The target is Polymerase beta nucleotidyltransferase domain-containing protein.

Target sequence: MELEKLPKSIQDELNIAKEIILTAGAKEIYIFGSIARGDYSDNSDIDLAIIGLEKSKFFHVYGELLEKLRHDIDVIGLDYDNEFSTELKKSGTLIRVA

Starting binder, an antibody Fv: VH: QVQLQQSDAELVKPGASVKISCKASGYTLKRRYMHWVKQKPEQGLEWIGYINSSYGLIKYNEKFKGKATLTADKSSSTAYMQLNSLTSEDSAVYFCKMIFSKYWGQGTTLTVSS VL: DIVMTQSQKFMSTSLGNRVSVTCKASQNVYKNVAWFQQKPGQSPKTLIYSTTYRISGVPDRFTGSGSGTDFTLTINNVQSEDLAEYFCQQLYNDDFTFGGGTKLEIK

Structure prediction before any mutation:
Amino acid sequence: MELEKLPKSIQDELNIAKEIILTAGAKEIYIFGSIARGDYSDNSDIDLAIIGLEKSKFFHVYGELLEKLRHDIDVIGLDYDNEFSTELKKSGTLIRVA
Amino acid sequence: QVQLQQSDAELVKPGASVKISCKASGYTLKRRYMHWVKQKPEQGLEWIGYINSSYGLIKYNEKFKGKATLTADKSSSTAYMQLNSLTSEDSAVYFCKMIFSKYWGQGTTLTVSS
Amino acid sequence: DIVMTQSQKFMSTSLGNRVSVTCKASQNVYKNVAWFQQKPGQSPKTLIYSTTYRISGVPDRFTGSGSGTDFTLTINNVQSEDLAEYFCQQLYNDDFTFGGGTKLEIK
């Protein structure tokens, strides 16, 4: 998928999210879910997966995203050692955005 | 807009188990972190754990591992907390809440009495 | 565990005044503090998260400030409906501890 083909509204939201997440010290950011599958609209939820964000900063970052973004969002830590993160990494459905 | 409706108060004997429900309306449960909190009279609030059912993410406060089990049913937008091996120390009001949401559930009073 | 201390168990004020509820963390929690209001006989409500971000629908007379170990919830122009207990919570580490609460009485 080419990110520049996403709706402008989603692209703008992703740019805001990238700045917040990278400023907090994360190393990598991915999208998954409906947007990554190409099954989206202008109002689709944004599902983000992060590598390199300290666990202690996770809910602060999540709170900032909820405050600053207009779309509904979910975020997970891919390196937070759990079954979902492991399966998601293996699926090949992640699209890197930072 | 999100409303959380919890199951009714419970009166149970020591050693029993109870399952408290929390039904969300106004949006789907599957994309949010549902937290559970214990409040005893005169003692304040304790965080029990959270569940995000969309991603199978469950985290417990170490103090409640083995005591509490968190589950959810995405199709009914209902989260559950089971409390096992009940003692009088488990008597409290239990709340569900969405992380960073204004409203909590109305609370479920659990009384463990011999 | 990170201890969150609300040193004032009880506070009293008059309508229209400004009141500040304080919360001190036993270690640096950066800005990972939320504030809650619990009116008598009711469940808690979330007022503020990430130290300063007011939940939608919460009056702007509620403001949060602080960082590190010292945090403050300020209520300007106190109203009769502000009679409640106020709790802080840290969301920095996995125990997510609450403060002991501060009961606000309005004369």

These are computer predictions throughout: the structures and the verdicts on binding alike come from a model's scoring of the interface, and nothing here is measured. H: and L: mark the binder's heavy and light chains, each numbered sequentially from its first residue; residues without a prefix belong to the target. The parent sequence is the best design so far, at first the starting binder.

Problem: Does H:Y55F/H:L57I give this binder better affinity for the target than the parent sequence has?

Solution: Yes, better predicted affinity, so both mutations carry forward. Both residues sit in CDR-H2. Y55 lies against F32, D74 and F84 and hydrogen-bonds to D47; F55 keeps all three neighbours and gives up the hydrogen bond. L57 touches I76 and N82, while I57 keeps only I76. The contact list shrinks, so it doesn't explain the gain. Perhaps the greasier phenylalanine simply suits F32 and F84, but the two mutations are not tested apart.

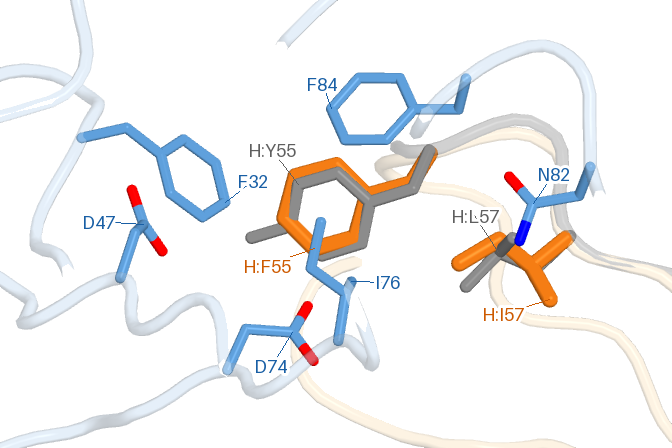
Close-up of H:Y55F/H:L57I, with the old side chains in gray, the new ones in orange and target residues F32, D47, D74, I76, N82 and F84 in blue. Here and below, any dashes link polar atoms that lie close in one sampled model; only those that persist from model to model count as bonds in the text.

Problem: Would H:K30R/H:R32K/H:S54T make the binder better?

Solution: Probably not; it looks unchanged in the model, and the parent sequence stays. In CDR-H1, K30 has no lasting contact, whereas R30 reaches D72 with a salt bridge. R32 only grazes Y62, whereas K32 pairs with D45 and rests on D74. In CDR-H2, S54 brushes D74 and T54 loses even that. Positive charges meeting acids should help, yet no net gain is predicted, and the contacts don't say why.

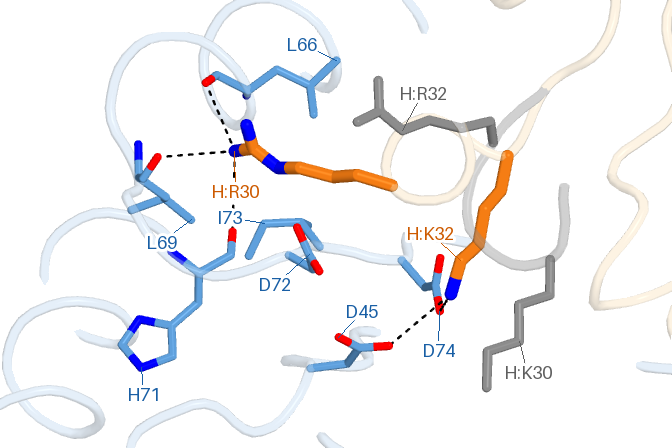
Close-up of H:K30R/H:R32K, the old binder laid onto the new pose, with target residues D45, L66, L69, H71, D72, I73 and D74.

Problem: Imagine a version of this binder that differs from the parent sequence only by H:K30D/L:K31Q. How would its affinity for the target compare?

Solution: Much lower predicted affinity than the reference, so neither mutation is kept. K30 in CDR-H1 has no steady partner, and D30 merely grazes D74. L:31, in CDR-L1, touches nothing before or after. Elsewhere H:R32 gains a salt bridge with D72, but H:F100 loses L66 and L:Y53 loses its hydrogen bond to E64. A likely factor is charge: an aspartate here faces a target surface that is already acidic.

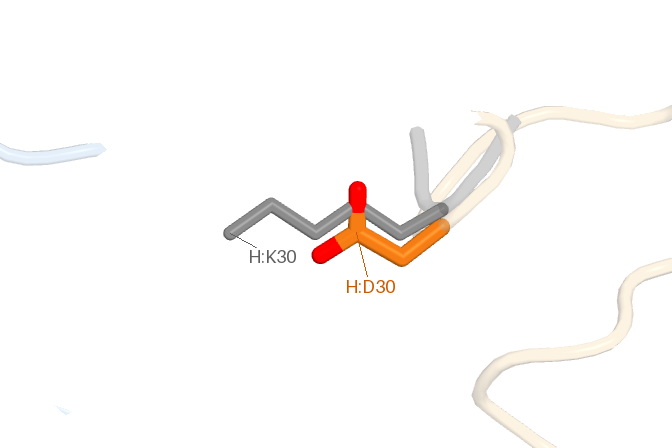
Close-up of H:K30D, with no target residue close enough to be drawn.

Problem: Can H:Y50G/L:Y53N be regarded as beneficial for engagement of the target?

Solution: No, it is predicted to be detrimental, and the parent sequence stands. Y50 in CDR-H2 lays its ring on F59; G50 has no side chain and makes no steady contact. Y53 in CDR-L2 touches and hydrogen-bonds to E64, while N53 does the same with E67 instead. L:N32 picks up H60, and L:Y92 lets go of S56. The lost aromatic contact with F59 is a plausible cause, though the pair is only seen together.

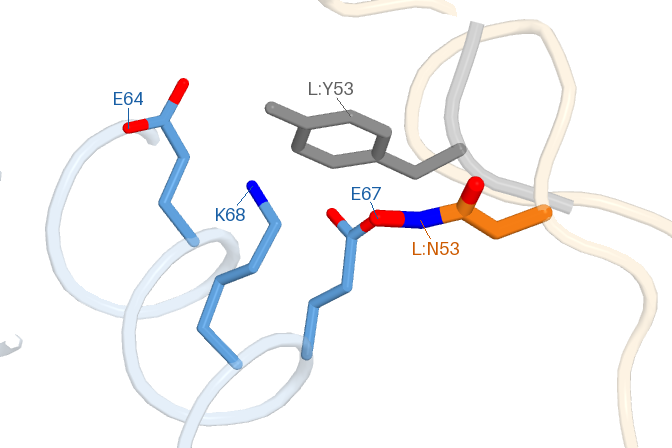
Close-up of L:Y53N, with target residues E64, E67 and K68.

Problem: How does the H:K30R/H:S54T variant stack up against the parent sequence on binding?

Solution: Roughly level with it, by prediction, so the parent sequence doesn't change. R30 again finds D72, with a salt bridge that K30 lacks. At position 54, serine and threonine alike only skim D74. Meanwhile H:N52, also in CDR-H2, loses its hydrogen bond to D74. Perhaps a gain at one acid is offset by a loss at the other.

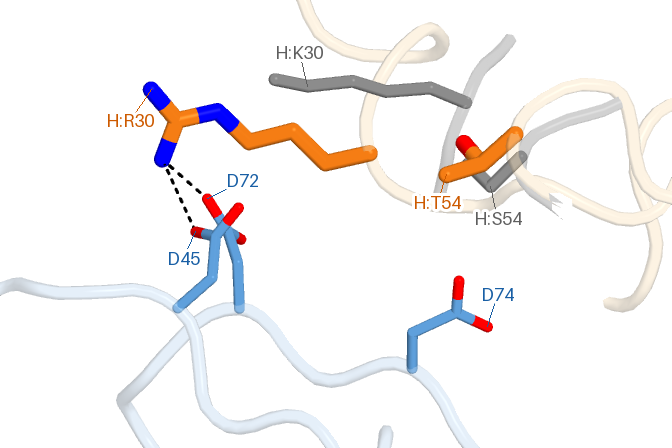
Close-up of H:K30R/H:S54T, the old binder laid onto the new pose, with target residues D45, D72 and D74.

Problem: I would like to ask, if you don't mind, whether H:F100T/L:R54V is bad news for the binding of the binder.

Solution: Yes, it's bad news, as far as the model can tell, and both mutations are dropped. F100 in CDR-H3 nestles among F59, Y62, G63 and L66; T100 keeps only G63 and L66. L:54, in CDR-L2, has no steady contact in either form. H:H35 newly meets F59, but L:Y49 loses its hydrogen bond to the backbone of G63. Threonine is small and has no ring, so it probably fills this greasy site poorly.

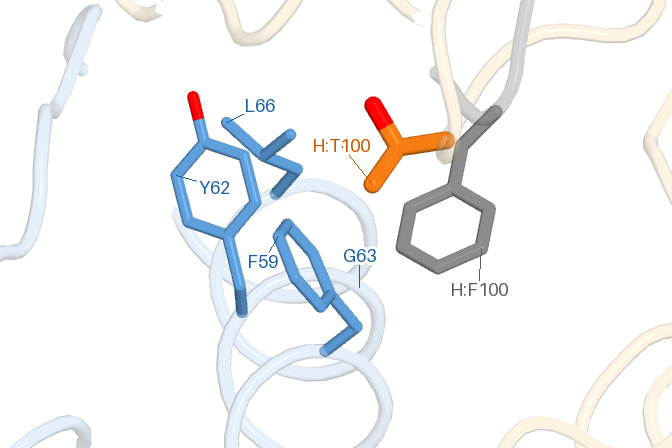
Close-up of H:F100T, with target residues F59, Y62, G63 and L66.

Problem: Does H:Y33S/H:F55N give this binder better affinity for the target than the parent sequence has?

Solution: No, far poorer predicted affinity, and the parent sequence holds. Y33 in CDR-H1 touches F58, F59 and Y62 and hydrogen-bonds to the backbone of V75; F55 covers F32, D74 and F84. With S33 and N55 the model finds no placement it trusts, so there are no new contacts to read. Two aromatic rings give way to small polar side chains at once, which probably strips away much of the greasy contact. How much each one matters stays open.

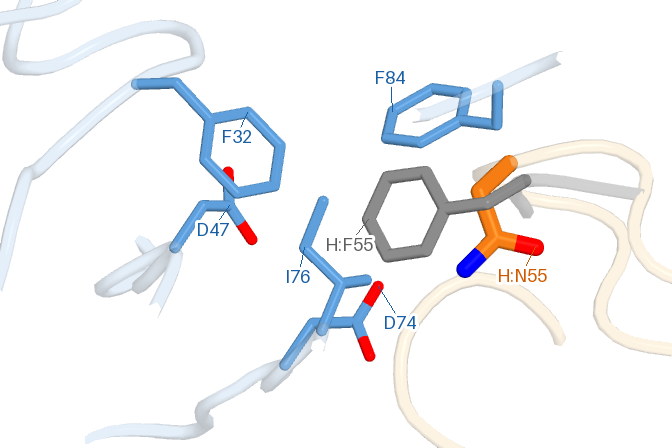
Close-up of H:F55N, with target residues F32, D47, D74, I76 and F84.

Problem: Would H:Y33I/H:N52T/L:L91Y make the binder better?

Solution: Probably not; it looks worse in the prediction, and none of the three is kept. I33 holds on to Y62 but loses F58, F59 and the hydrogen bond to V75. T52 loses the hydrogen bond that N52 makes to D74. In CDR-L3, L91 only skims S56 and F59, while Y91 settles against F59. Nearby, H:Y50 loses F59, H:I57 loses I76 and H:F100 loses L66. Isoleucine is greasy but has neither a ring nor a hydroxyl, which may be why it can't stand in for Y33.

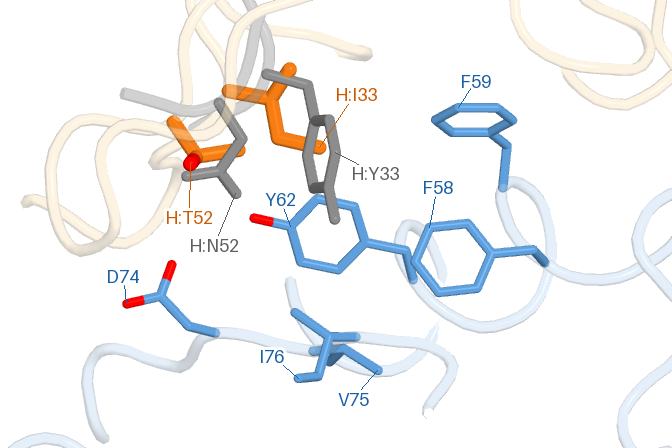
Close-up of H:Y33I/H:N52T, with target residues F58, F59, Y62, D74, V75 and I76.

Problem: Imagine a version of this binder that differs from the parent sequence only by H:Y33W/H:I57L/L:Y92F. How would its affinity for the target compare?

Solution: Lower predicted affinity than the reference, so the parent sequence remains. W33 keeps F58 and Y62, loses F59, and trades the hydrogen bond to V75 for one to D74. L57 moves from I76 to N82. In CDR-L3, tyrosine and phenylalanine at L:92 both rest on S56. H:R32 also gains a salt bridge with D72, without rescuing the design. Tryptophan is larger than tyrosine and may fit less well here, but three mutations share the result.

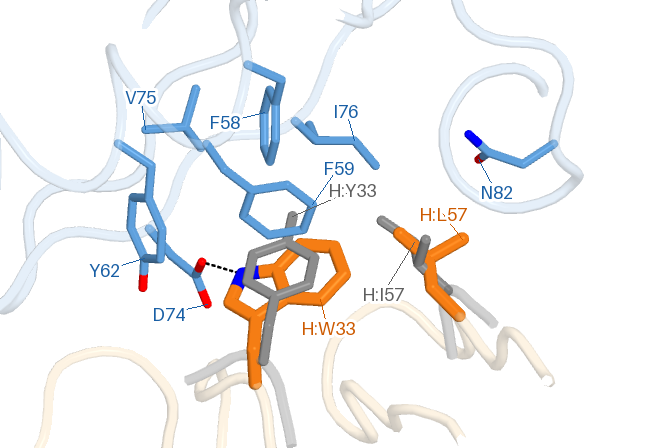
Close-up of H:Y33W/H:I57L, with target residues F58, F59, Y62, D74, V75, I76 and N82.

Problem: Can H:K30R/H:R31Y/H:R32K be regarded as beneficial for engagement of the target?

Solution: Yes, it is beneficial, and by a large predicted margin; all three CDR-H1 mutations join the parent sequence. R30 gains its salt bridge with D72. R31 offers Y62 only a backbone hydrogen bond, whereas Y31 sets its ring against L66. R32 barely meets Y62, whereas K32 pairs with D45 and also touches Y62, I73 and D74. H:I57 gains N82. The likely reason is that positive charges meet acids while an aromatic ring meets a greasy leucine. R30 and K32 also appear together in an earlier round that comes out level, so Y31 may matter, but that round carries T54 too.

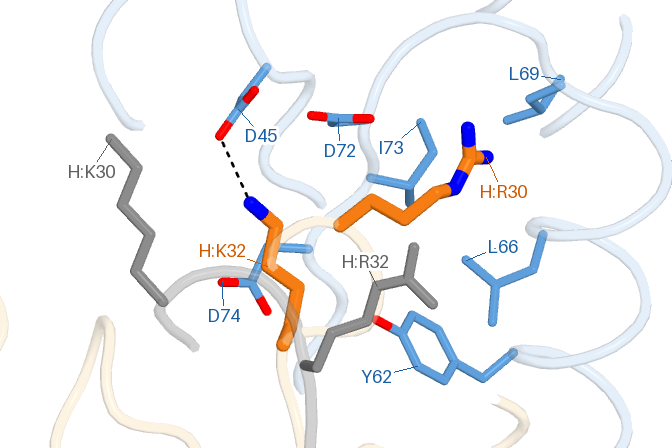
Close-up of H:K30R/H:R32K, with target residues D45, Y62, L66, L69, D72, I73 and D74.

Problem: How does the H:F100D/L:S50K variant stack up against the parent sequence on binding?

Solution: Behind it, the model predicts, so neither mutation is kept. D100 keeps F59 but loses Y62 and G63. In CDR-L2, S50 skims H60 and K50 skims K57, another positive charge. L:D94 gains a salt bridge with K55, yet H:K32 loses D45 and I73, and H:I99 loses Y62. A charged aspartate probably sits badly where the phenylalanine has greasy company.

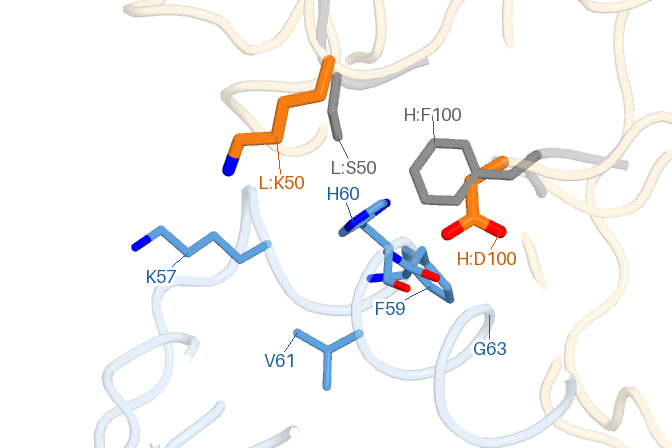
Close-up of H:F100D/L:S50K, the old binder laid onto the new pose, with target residues K57, F59, H60, V61 and G63.

Problem: I would like to ask, if you don't mind, whether L:Y53F/L:Y92F is bad news for the binding of the binder.

Solution: No, neither good nor bad in the prediction, and the parent sequence stays put. Y53 rests on E67, while F53 only brushes E64. Y92 and F92 both sit on S56. Each mutation removes just a hydroxyl, and neither hydroxyl has a hydrogen bond to the target in this parent, which fits the flat result.

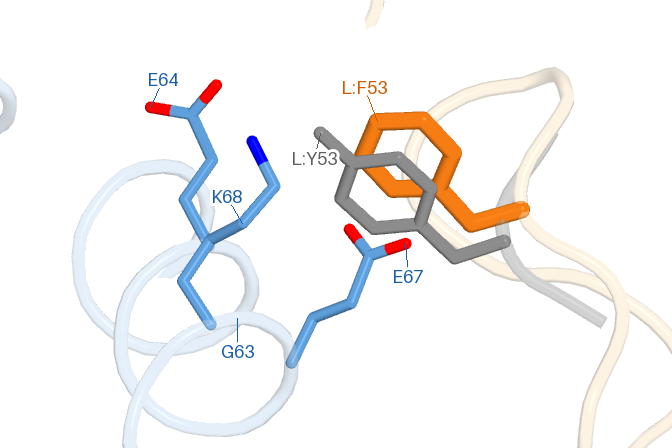
Close-up of L:Y53F, with target residues G63, E64, E67 and K68.

Problem: Does H:K32N/L:S50G give this binder better affinity for the target than the parent sequence has?

Solution: No, far poorer predicted affinity, and K32 and S50 remain. N32 is not idle: it hydrogen-bonds to D74 and to the backbone of I73, and its own backbone bonds to Y62. What it lacks is the salt bridge with D45. L:S50 grazes H60, and G50 has no steady contact. Asparagine is neutral, so the missing positive charge is a reasonable suspect.

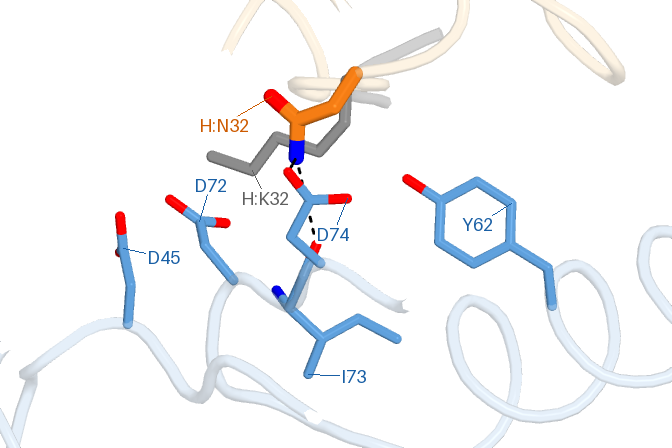
Close-up of H:K32N, with target residues D45, Y62, D72, I73 and D74.

Problem: Would H:S54F/L:S50Y/L:Y53F make the binder better?

Solution: Probably not; it looks much worse in the model, and all three are set aside. S54 hydrogen-bonds to D74, while F54 can only skim it. On the light chain, Y50 now rests on H60, and F53 swaps E67 for H60 and E64. H:R30 and H:F100 gain contacts too, with the backbone of R70 and with H60. Extra contacts evidently don't guarantee a better prediction. The bulky, greasy F54 beside an acid may be part of the trouble.

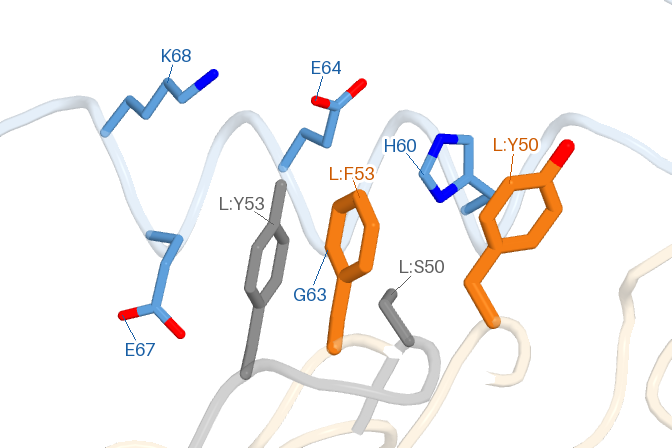
Close-up of L:S50Y/L:Y53F, with target residues H60, G63, E64, E67 and K68.

Problem: Imagine a version of this binder that differs from the parent sequence only by H:Y31W/H:Y50N. How would its affinity for the target compare?

Solution: Much lower predicted affinity than the reference, so both tyrosines stay. W31 rests on L66 just as Y31 does. N50, however, only grazes F59, where Y50 lies firmly against it. H:H35 gains F59 and H:K32 loses I73. The missing ring at position 50 is the clearer loss, although W31 can't be cleared of blame.

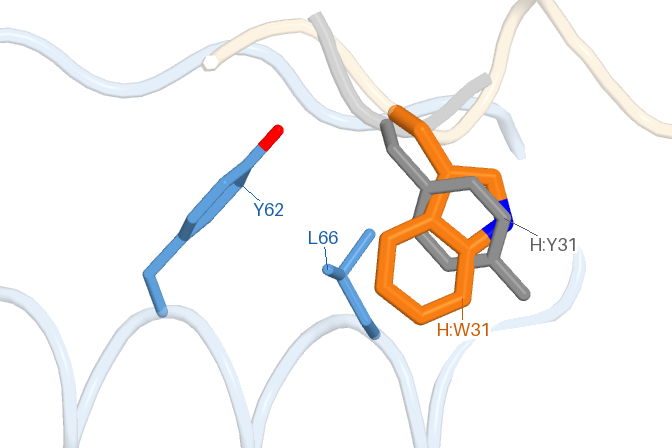
Close-up of H:Y31W, with target residues Y62 and L66.

Problem: Can H:M34L/L:L91Y be regarded as beneficial for engagement of the target?

Solution: Yes, it is predicted to be beneficial, and both mutations enter the parent sequence. Position 34 in CDR-H1 touches no target residue in either form. L91 only grazes S56, while Y91 lays its ring on F59, probably a good aromatic match. The same L:L91Y appears in an earlier losing round alongside changes at H:33 and H:52, so its value shows only in the right company, and M34L may contribute here.

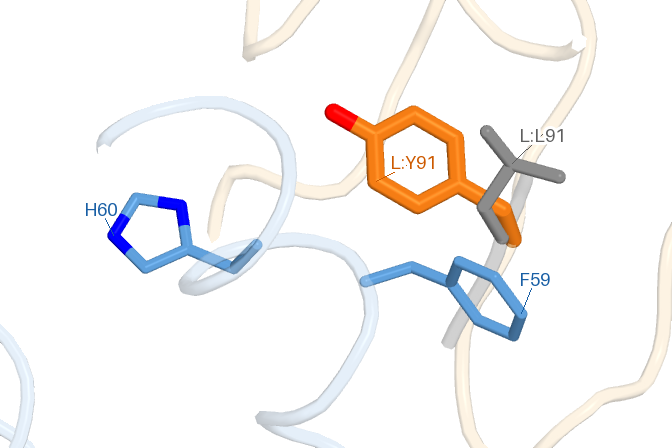
Close-up of L:L91Y, with target residues F59 and H60.

Problem: How does the H:L29S/H:S54T variant stack up against the parent sequence on binding?

Solution: Far behind it, by prediction, and the parent sequence is unchanged. L29 in CDR-H1 has no target contact, while S29 touches and hydrogen-bonds to D72. T54 only skims D74, losing the hydrogen bond of S54. H:R30 no longer lies against D72, and H:I57 loses N82. These modest shifts don't fully explain so large a drop.

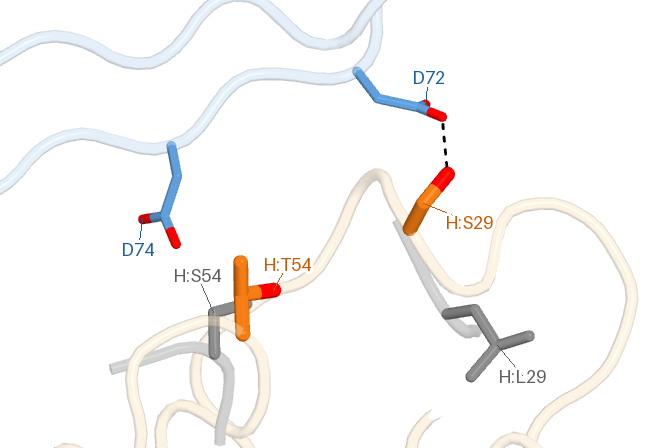
Close-up of H:L29S/H:S54T, with target residues D72 and D74.

The best design overall is therefore the parent sequence from the H:M34L/L:L91Y round. It carries H:K30R/H:R31Y/H:R32K/H:M34L/H:Y55F/H:L57I/L:L91Y and is predicted to bind far better than the starting binder.

Final binder: VH: QVQLQQSDAELVKPGASVKISCKASGYTLRYKYLHWVKQKPEQGLEWIGYINSSFGIIKYNEKFKGKATLTADKSSSTAYMQLNSLTSEDSAVYFCKMIFSKYWGQGTTLTVSS VL: DIVMTQSQKFMSTSLGNRVSVTCKASQNVYKNVAWFQQKPGQSPKTLIYSTTYRISGVPDRFTGSGSGTDFTLTINNVQSEDLAEYFCQQYYNDDFTFGGGTKLEIK

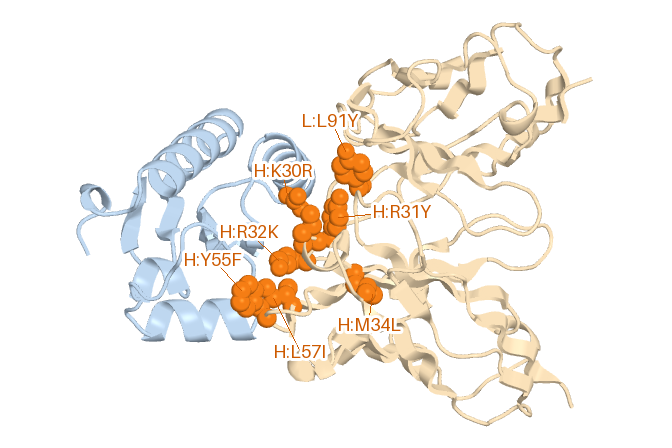
The whole final complex, with the target in pale blue, the binder in pale orange and the side chains that differ from the start as orange spheres.

What does this target want from a binder? The predictions favor a greasy, largely aromatic centre with positive charge at its edge. Around F58, F59, Y62 and L66, they favor tyrosine at H:33 and H:50 and phenylalanine at H:100. Every replacement tried at these positions sits in a losing round, whether small, polar, charged or, at H:33, simply a different large side chain. Tyrosine at H:31 and L:91 adds rings against L66 and F59, and phenylalanine at H:55 covers F32 and F84.

Beside the acids D45, D72 and D74, the predictions favor arginine at H:30 and lysine at H:32. Arginine at H:30 brings no gain in rounds without Y31, so the benefit seems to depend on the combination. Aspartate at H:30 and neutral asparagine at H:32 both fall in rounds that do far worse. Small polar residues, N52 and S54, suit D74 as hydrogen-bonding partners; phenylalanine at H:54 is best avoided, while threonine there gives mixed results.

The light chain's L:53 and L:92 tolerate losing their hydroxyls together, but no replacement at L:50 appears in a winning round. Most mutations are tested in company, so these are leanings rather than proofs, and real binding remains unknown.